Tuning an antibody against a bacterial GIY-YIG nuclease family protein

The target is a bacterial protein of the GIY-YIG nuclease family, or possibly one domain of it: MARAFYVYILASETRELYVGITNNLARRLVQHRDGTDPYRYVFRHATTRLVHVETAGEARDAIQREKQLKGWTRRRKLALIEETNPAWDDLTVAWRIL

The starting binder is an antibody Fv with a heavy and a light chain: VH: QVQLVQSGAEVKKPGSSVKVSCKASGGSIRRFLISWVRQAPGQGLEWMGWILPLLGITNYAQKFQGRVIITADESSNTAYMELNSLKSEDTAVYYCAKNETEEDGGIFRLFLYHLEIWGQGTMVTVSS VL: DIVLTQTPLSLPVSLGDQASISCRSSQSLLASNGNTYLHWYLQKPGQSPKLLIYKVSNRASGVPDRFSGSGSGTDFTLKISRVEAEDLGVYFCSQFVQLFRATFGAGTKLELK

Structure prediction before any mutation:
Amino acid sequence: MARAFYVYILASETRELYVGITNNLARRLVQHRDGTDPYRYVFRHATTRLVHVETAGEARDAIQREKQLKGWTRRRKLALIEETNPAWDDLTVAWRIL
Amino acid sequence: QVQLVQSGAEVKKPGSSVKVSCKASGGSIRRFLISWVRQAPGQGLEWMGWILPLLGITNYAQKFQGRVIITADESSNTAYMELNSLKSEDTAVYYCAKNETEEDGGIFRLFLYHLEIWGQGTMVTVSS
Amino acid sequence: DIVLTQTPLSLPVSLGDQASISCRSSQSLLASNGNTYLHWYLQKPGQSPKLLIYKVSNRASGVPDRFSGSGSGTDFTLKISRVEAEDLGVYFCSQFVQLFRATFGAGTKLELK
């Protein structure tokens, strides 16, 4: 079983963006949708899509990346998302994340 | 040095299923991104999907969604592609291939750029 | 979806000729990290495809320097400076940018006149 760390971006229907980090992406996505997120999710009411995922084998690398992405302008985050996901598809569906 | 060895040729009837295996050596399949690509006789290459066992994720071409299942078994170091509801149009050589991936600063971003290592191919013939 | 259009579909040559094969993408293949993810494969008769060129211009291990790749954005070219008999077969371009889904060109068959 893999030990992996995920840096991810959620988008609301109006494309409000949330950058997060987790070691269990499926569980964290359930928490976001159920409103049981222990780390307070900024976009309370939005139906959200997983629009970007990156992974690291070391927590320190994922933490550094999350900090970097949170410091980016909205425009720069949109460019990152649209590079690989221009249709803004929900990756939980496209990649069958369970 | 990585090698991919596939199961043997199969003859199938329409409406049945086929499951092709792809055994890896020279590395753990857990860390390989394995794509499946087919080639109908006299035709070009058609990508079907991939699996990355490390992260437990798959990605399927839209054409094959609902009919294809790609899996991996770390204990046997083997990937599998199962295609259901076979039609005569599914007659093809089926290849597995290992994608190379790019890491930057310890981050694996899913920019996949080539299929460096290919299996030998598995001919699947669908006929009545 | 990204469409790759190869021209010509058939390229008859004499041994020793220079050959040039084109691949055009429906969208830019330039990634935000500055890399362009366009690759070339050669499939010799009766064999699996083999990687020839990756990221536009990088030769795979063991590929002779008579093969060169070039291009940017949407337009790419594979050149063979002096065709040898072992170069005959079908050449495919490929990309893995959008949703990490591979797309292949239809292929260019390099064959003797």
């Amino acid at each position: 079983m893999a030990r992996a760390f995920y840096v991810y971006i959620l988008a609301s229907e109006t494309r409000e963006l949330y950058v997060g980090i987790t070691n269990n992406l499926a569980r964290r996505l359930v928490q976001h949708r159920d409103g049981t997120d222990p780390y307070r999710y900024v976009f309370r009411h939005a139906t959200t899509r997983l629009v970007h995922v990156e992974t690291a084998g070391e927590a320190r690398d994922a933490i550094q990346r999350e900090k970097q992405l949170k410091g980016w302008t909205r425009r720069r985050k949109l460019a990152l998302i649209e590079e690989t996901n221009p249709a803004w598809d929900d990756l939980t569906v496209a990649w069958r994340i369970l | 040095q990585v090698q991919l060895v596939q199961s043997g040729a199969e003859v199938k009837k329409p409406g049945s299923s086929v499951k092709v295996s792809c055994k890896a050596s020279g590395g753990s399949i857990r860390r390989f991104l394995i794509s499946w690509v087919r080639q109908a006789p006299g035709q070009g290459l058609e990508w079907m999907g991939w699996i990355l066992p490390l992260l437990g994720i798959t990605n399927y071409a839209q054409k094959f969604q609902g009919r294809v299942i790609i899996t991996a078994d770390e204990s046997s170091n083997t990937a599998y592609m199962e295609l259901n509801s076979l039609k005569s149009e599914d007659t093809a050589v089926y290849y597995c291939a290992k994608n190379e991936t790019e890491e930057d600063g310890g981050i694996f971003r899913l920019f996949l750029y080539h299929l460096e290592i290919w299996g030998q191919g598995t001919m699947v013939t669908v006929s009545s | 979806d990204i469409v790759l259009t190869q021209t010509p579909l058939s390229l008859p040559v004499s041994l020793g000729d220079q050959a040039s094969i084109s691949c055009r993408s429906s969208q830019s293949l330039l990634a935000s990290n500055g890399n362009t993810y366009l690759h070339w494969y050669l499939q010799k008769p009766g064999q699996s495809p083999k990687l020839l060129i990756y990221k536009v211009s990088n030769r795979a291990s063991g590929v002779p320097d008579r093969f060169s790749g070039s291009g940017s954005g949407t337009d790419f070219t594979l050149k063979i400076s002096r065709v040898e008999a072992e170069d005959l077969g079908v050449y495919f371009c490929s990309q893995f940018v959008q949703l990490f889904r591979a797309t292949f060109g239809a292929g260019t068959k390099l064959e003797l006149k």

The site includes the target's strand residues Tyr6, Glu54 and Thr55, its helical residues Asp61, Arg65, Glu83 and Thr84, and its tail around Trp95. Numbering runs sequentially along each chain. Binder residues are marked heavy or light, and all others belong to the target. Every structure and binding outcome here is computed, not measured. Each design is compared with the template, the best design so far.

1. How do heavy Leu54Ile and Phe108Ile affect the starting binder? The design probably outperforms it and becomes the template. In CDR-H2, heavy Leu54 has no steady contact, whereas isoleucine rests against Ala4 and Thr55, although heavy Leu55 lets go of Thr55. In CDR-H3, heavy 108 keeps its backbone hydrogen bond to Thr55, which needs no aromatic ring. The new packing may help, but the mutations share the credit.

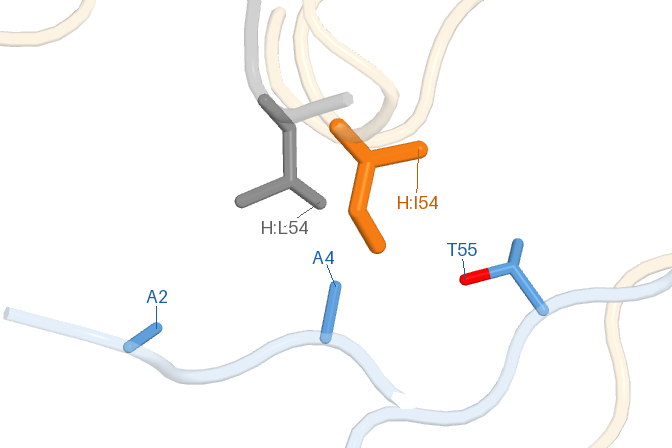
Heavy Leu54Ile is shown with Ala2, Ala4 and Thr55, with the old side chain gray, the new one orange and target residues blue. Here and below, any dashes link polar atoms that lie close in one sampled model; the text follows the consensus of the predictions, so the two can differ.

2. Does binding rise after heavy Ile57Val and light Tyr37Trp? No, predicted binding stays flat, and the template stands. The shorter valine still reaches Trp95. In CDR-L1, tryptophan gives up tyrosine's hydrogen bond to the Glu82 backbone, keeps Pro86 and adds packing against Glu83, perhaps an even trade.

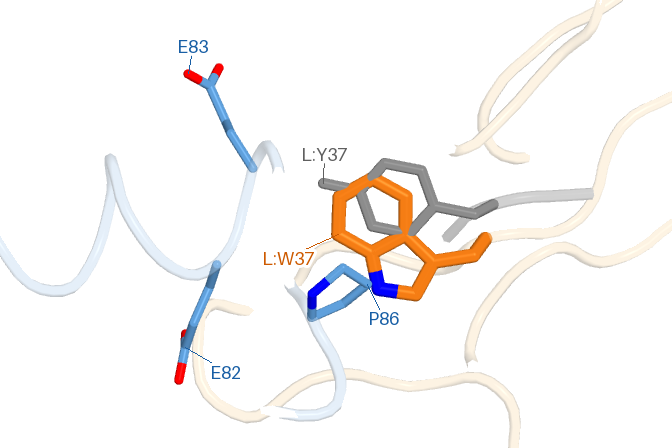
Light Tyr37Trp is shown with Glu82, Glu83 and Pro86.

3. Would swapping the template for the heavy Ile107Thr and Arg109Leu design improve our binder? No, it is a predicted setback, and we discard it. Heavy Ile107 lies against Glu54, Asp61 and Arg65, while heavy Arg109 leans on Glu54, close to the similarly charged Arg65. Removing that repulsion looks attractive, but it costs a positive charge near acidic residues, and threonine offers less nonpolar surface than isoleucine. The mutant cannot be placed reliably, so these explanations remain guesses.

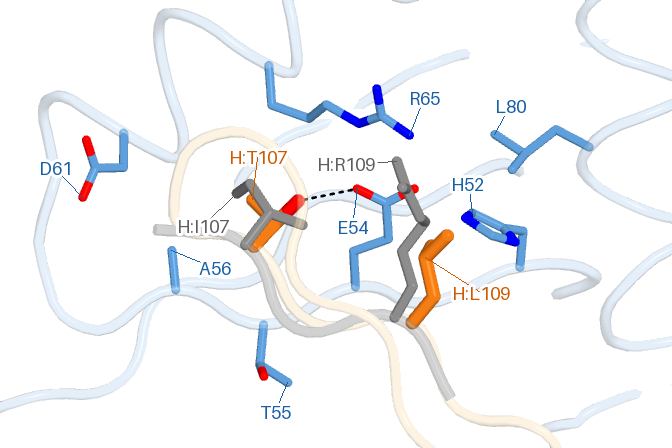
Heavy Ile107Thr and Arg109Leu are shown with target residues including Glu54, Asp61 and Arg65.

4. Would heavy Ile54Gly and Phe111Leu strengthen the grip? No, modelled binding stays roughly where it is, so we keep the template. Glycine loses the packing on Ala4 and Thr55 but makes a backbone hydrogen bond to Tyr6, and heavy Leu55 finds Leu25. In CDR-H3, heavy Phe111 rests on Glu83, whereas leucine only grazes Thr84. The new contacts may offset the lost bulk.

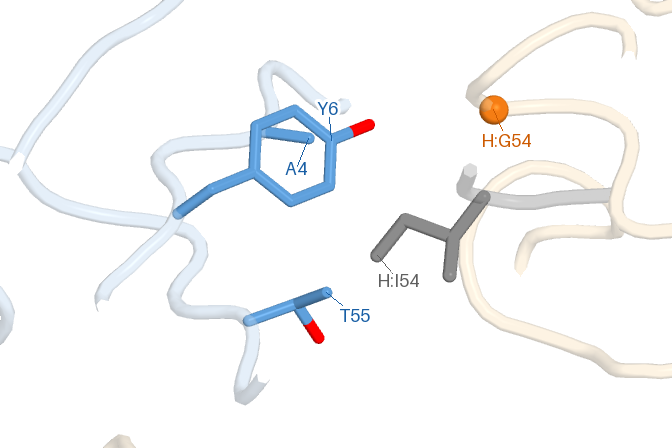
Heavy Ile54Gly is shown with Ala4, Tyr6 and Thr55.

5. Do heavy Asn59Arg and Gly105Ile make the association less stable? Yes, it is expected to become less stable, and neither is kept. Heavy Asn59 in CDR-H2 hydrogen-bonds to the Ala94 backbone, and heavy Gly105 in CDR-H3 brushes Asp61. Arginine might be repelled by Arg96, or isoleucine might restrict a loop that needs glycine's flexibility. No dependable arrangement of the complex emerges to test either idea.

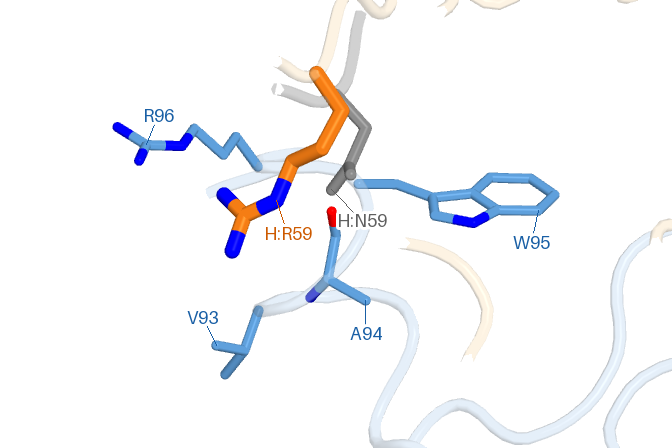
Heavy Asn59Arg is shown with Val93, Ala94, Trp95 and Arg96.

6. What is the predicted effect of heavy Ile57Thr and Leu112His? Positive. The gain is large, and this design becomes the template. Heavy Ile57 simply packs against Trp95, whereas threonine hydrogen-bonds to its backbone and rests against Arg96. In CDR-H3, histidine turns a glancing touch on Thr84 into a hydrogen bond to its backbone. Light Ser32 also gains one to the Pro86 backbone. Both mutations plausibly work by giving exposed target backbone a polar partner, though their shares are unknown.

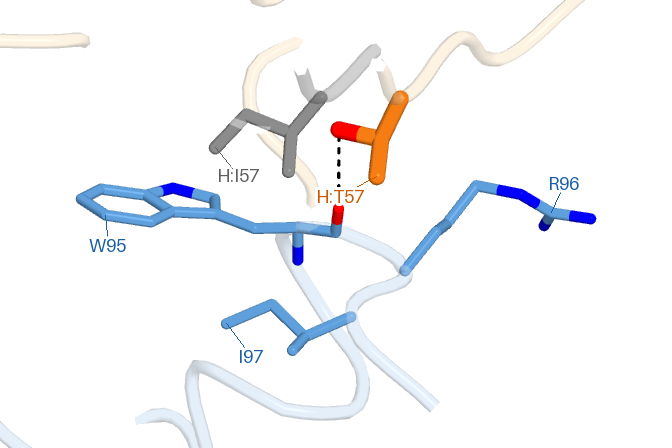
Heavy Ile57Thr is shown with Trp95, Arg96 and Ile97.

7. How does a design with heavy Tyr113Asn and light Phe100Asp compare with the template? It probably underperforms by a wide margin and is dropped. Heavy Tyr113 in CDR-H3 hydrogen-bonds to the Thr84 backbone and covers Thr84 and Pro86, while asparagine holds nothing steadily. Light Phe100 in CDR-L3 sits against Leu91, Ala94 and Trp95, a nonpolar patch ill suited to aspartate, which just skims Ala94. Heavy Thr57 gains packing on Trp95, but heavy Glu102 comes near the like-charged Glu83. Losing either ring could explain the decline.

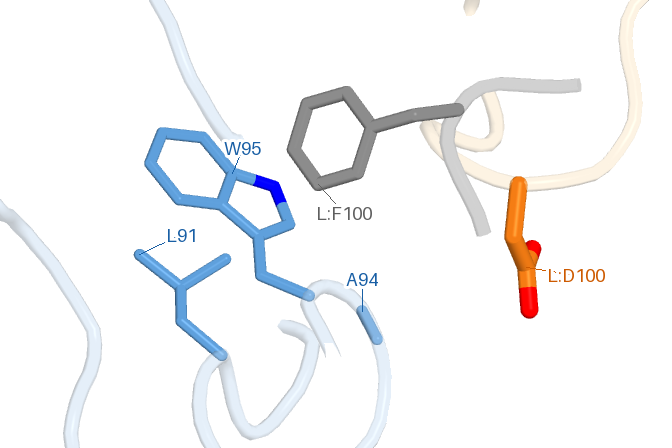
Light Phe100Asp is shown with Leu91, Ala94 and Trp95.

8. Does binding rise with heavy Arg31Trp and light Phe100Tyr? Yes, it is predicted to rise, and we adopt this template. In CDR-H1, heavy Arg31 contacts only Ala56, whereas tryptophan spreads across Thr55, Ala56 and Gly57, although heavy Ile54 releases Thr55. Light Tyr100 keeps phenylalanine's contacts with Leu91, Ala94 and Trp95. A broad ring over small target residues is the more visible gain, but it is not tested alone.

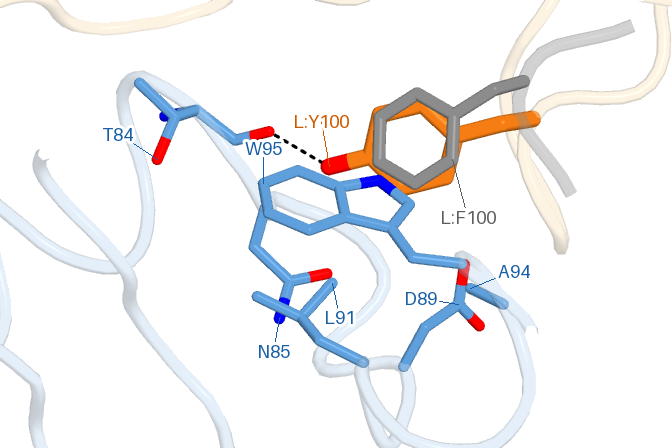
Light Phe100Tyr is shown with target residues including Leu91, Ala94 and Trp95.

9. Would trading the template for the heavy Trp50Phe and light Leu99Asp design be an improvement? No, the prediction is a setback, so we make no trade. In CDR-H2, phenylalanine still meets Trp95. In CDR-L3, light 99 leaves Ala94 and makes a backbone hydrogen bond to Asp89, bringing the negative charges together. Heavy Asn59 gains hydrogen bonds to the Ala94 backbone and Arg96, but heavy Arg109 loses its salt bridge with Glu83. The less favorable charge arrangement in this particular complex may be responsible.

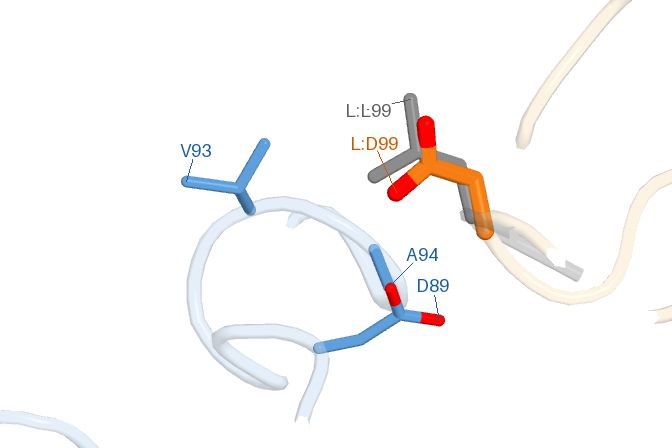
Light Leu99Asp is shown with Asp89, Val93 and Ala94.

10. Would light Gln98Arg and Leu99Asp tighten the hold on the target? No, computed binding is about the same, and the template remains. Light 98 has no steady contact as either residue. Light 99 again loses Ala94, but this time does not settle beside Asp89. Aspartate here is therefore not always costly, and its surroundings seem to matter.

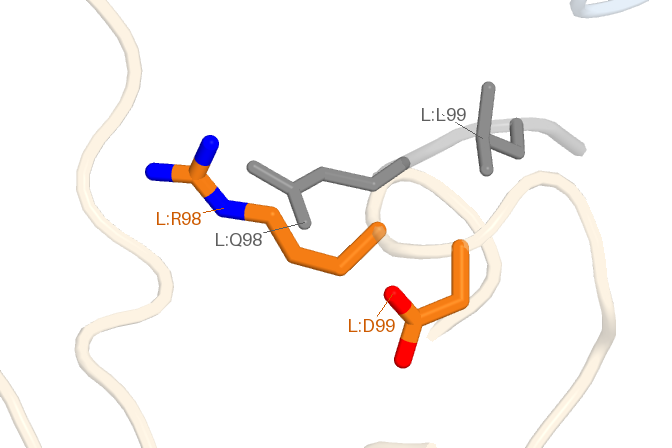
Light Leu99Asp and Gln98Arg are shown with the old binder laid onto the new pose and no target residue near enough to draw.

11. Do heavy Trp50Val and Tyr113Asn destabilize the complex? Yes, it is predicted to be far less stable, and both are set aside. Valine loses tryptophan's contact with Trp95, as does heavy Leu110. Heavy Tyr113 only brushes Glu83 in this template, and asparagine has no lasting contact. Heavy Asn59 trades Arg96 for the Ala94 backbone, heavy Ile54 regains Thr55, and heavy Arg109's salt bridge disappears. Uncovering Trp95 probably hurts, but Tyr113Asn is also suspect because both designs carrying it fall sharply.

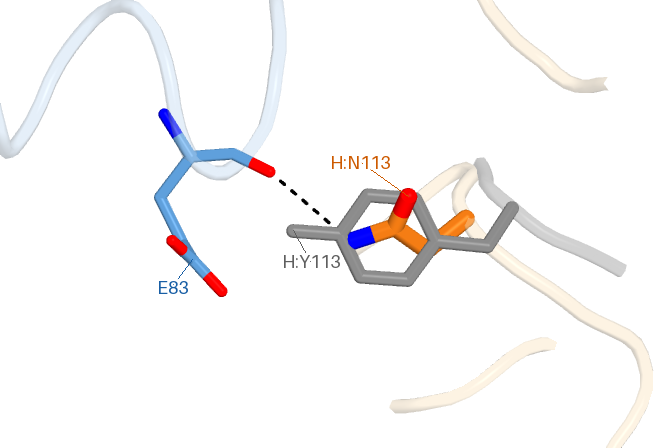
Heavy Tyr113Asn is shown with Glu83.

12. What effect are heavy Leu52Gly and Ile54Ala expected to have? Negative. The loss is large, and the template stays. In CDR-H2, glycine removes heavy Leu52's packing on Trp95. Alanine keeps the backbone hydrogen bond to Tyr6 but loses the packing on Ala4 and Tyr6. Heavy Leu55 slips off Tyr6 and Ile97, while heavy Thr57 picks up Ile97. Since design 4 tolerates glycine at heavy 54, losing heavy Leu52 is the likelier cause, though the templates differ.

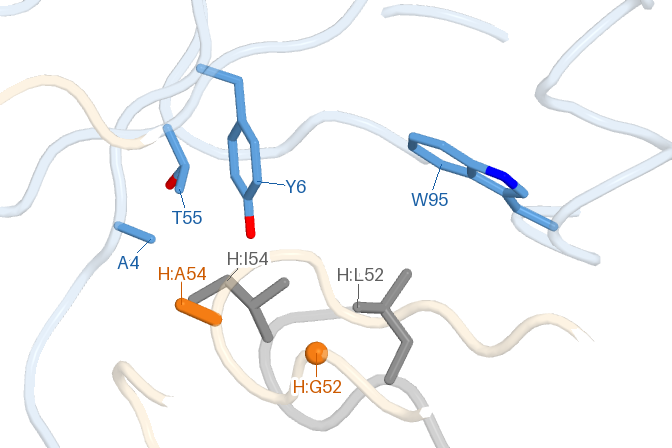
Heavy Ile54Ala and Leu52Gly are shown with Ala4, Tyr6, Thr55 and Trp95.

13. How do heavy Trp50Phe and Asn99Thr fare against the template? The design probably matches it and is not carried forward. Phenylalanine preserves the packing on Trp95, and heavy 99 in CDR-H3 has no steady contact before or after. Heavy Ile54 regains Thr55 and heavy Asn59 bonds to the Ala94 backbone, while light Ser32 loses its bond to Pro86. A smaller ring seems adequate at heavy 50, so design 9's decline may depend on its combination of mutations.

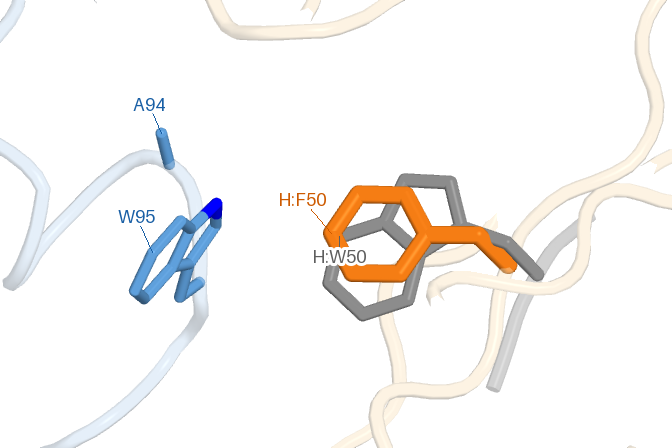
Heavy Trp50Phe is shown with Ala94 and Trp95.

14. Does binding increase after heavy Trp31Met and His112Lys? No, predicted binding falls steeply, and neither is kept. Methionine only grazes Thr55, where tryptophan covers Thr55 through Gly57. Flexible lysine fails to reproduce histidine's hydrogen bond to the Thr84 backbone. Heavy Ile54 returns to Thr55 and heavy Arg109 gains a salt bridge with Glu54, apparently without compensating. The result supports the rings at heavy 31 and 112 but cannot separate them.

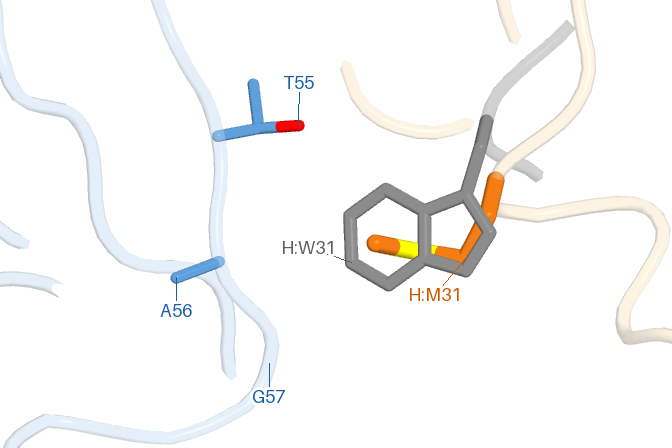
Heavy Trp31Met is shown with Thr55, Ala56 and Gly57.

15. Would switching to light Val97Ile and Leu99Ala give us a better binder? No, it is a predicted lateral change, and the template stands. Light 97 in CDR-L3 skims Ala87 and Asp89 either way. Alanine gives up leucine's packing on Ala94 for a faint touch on Asp89, and light Ser32 loses its bond to Pro86. These contacts appear to contribute little.

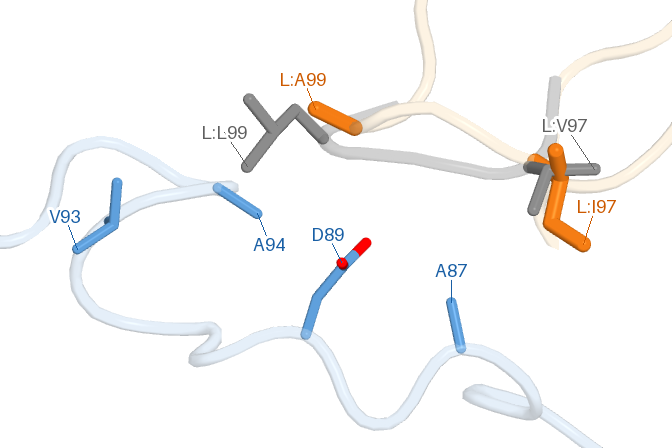
Light Leu99Ala and Val97Ile are shown with Ala87, Asp89, Val93 and Ala94.

The best overall is design 8, predicted to bind far better than the start, with a confidently modelled interface. It carries heavy Arg31Trp, Leu54Ile, Ile57Thr, Phe108Ile and Leu112His, and light Phe100Tyr.

Its sequence is: VH: QVQLVQSGAEVKKPGSSVKVSCKASGGSIRWFLISWVRQAPGQGLEWMGWILPILGTTNYAQKFQGRVIITADESSNTAYMELNSLKSEDTAVYYCAKNETEEDGGIIRLFHYHLEIWGQGTMVTVSS VL: DIVLTQTPLSLPVSLGDQASISCRSSQSLLASNGNTYLHWYLQKPGQSPKLLIYKVSNRASGVPDRFSGSGSGTDFTLKISRVEAEDLGVYFCSQFVQLYRATFGAGTKLELK

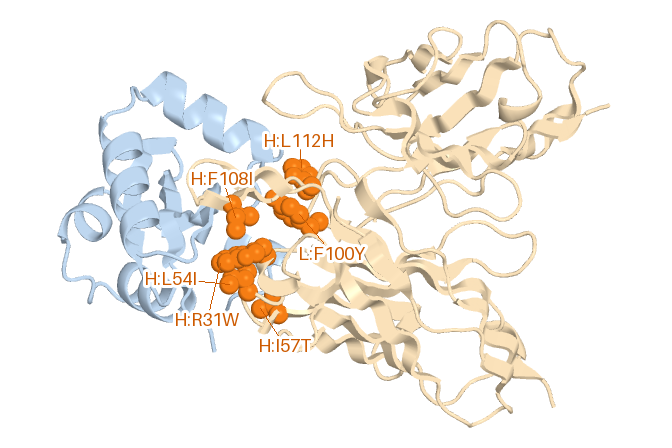
The whole final complex shows the target in pale blue, the binder in pale orange and the side chains that differ from the start as orange spheres.

What does this target want from a binder? Because mutations come in pairs, each preference is an inference. The predictions favor nonpolar cover around Trp95: an aromatic ring at heavy 50, leucines at heavy 52, 55 and 110, and phenylalanine or tyrosine at light 100, which also meets Leu91 and Ala94. They favor a broad ring at heavy 31 over Thr55 to Gly57, and polar partners for the target's backbone, with heavy Thr57 at Trp95 and heavy His112 at Thr84. Heavy 54 and 108 add hydrogen bonds through their own backbones, to Tyr6 and Thr55.

The predictions also favor keeping heavy Tyr113, along with heavy Ile107 and Arg109 against the charged surface around Glu54 and Glu83. Light 97 to 99 appear more forgiving. They argue against stripping large side chains from around Trp95, putting aspartate on that nonpolar patch, letting an acidic side chain settle beside Asp89, or enlarging heavy Asn59 and Gly105 together.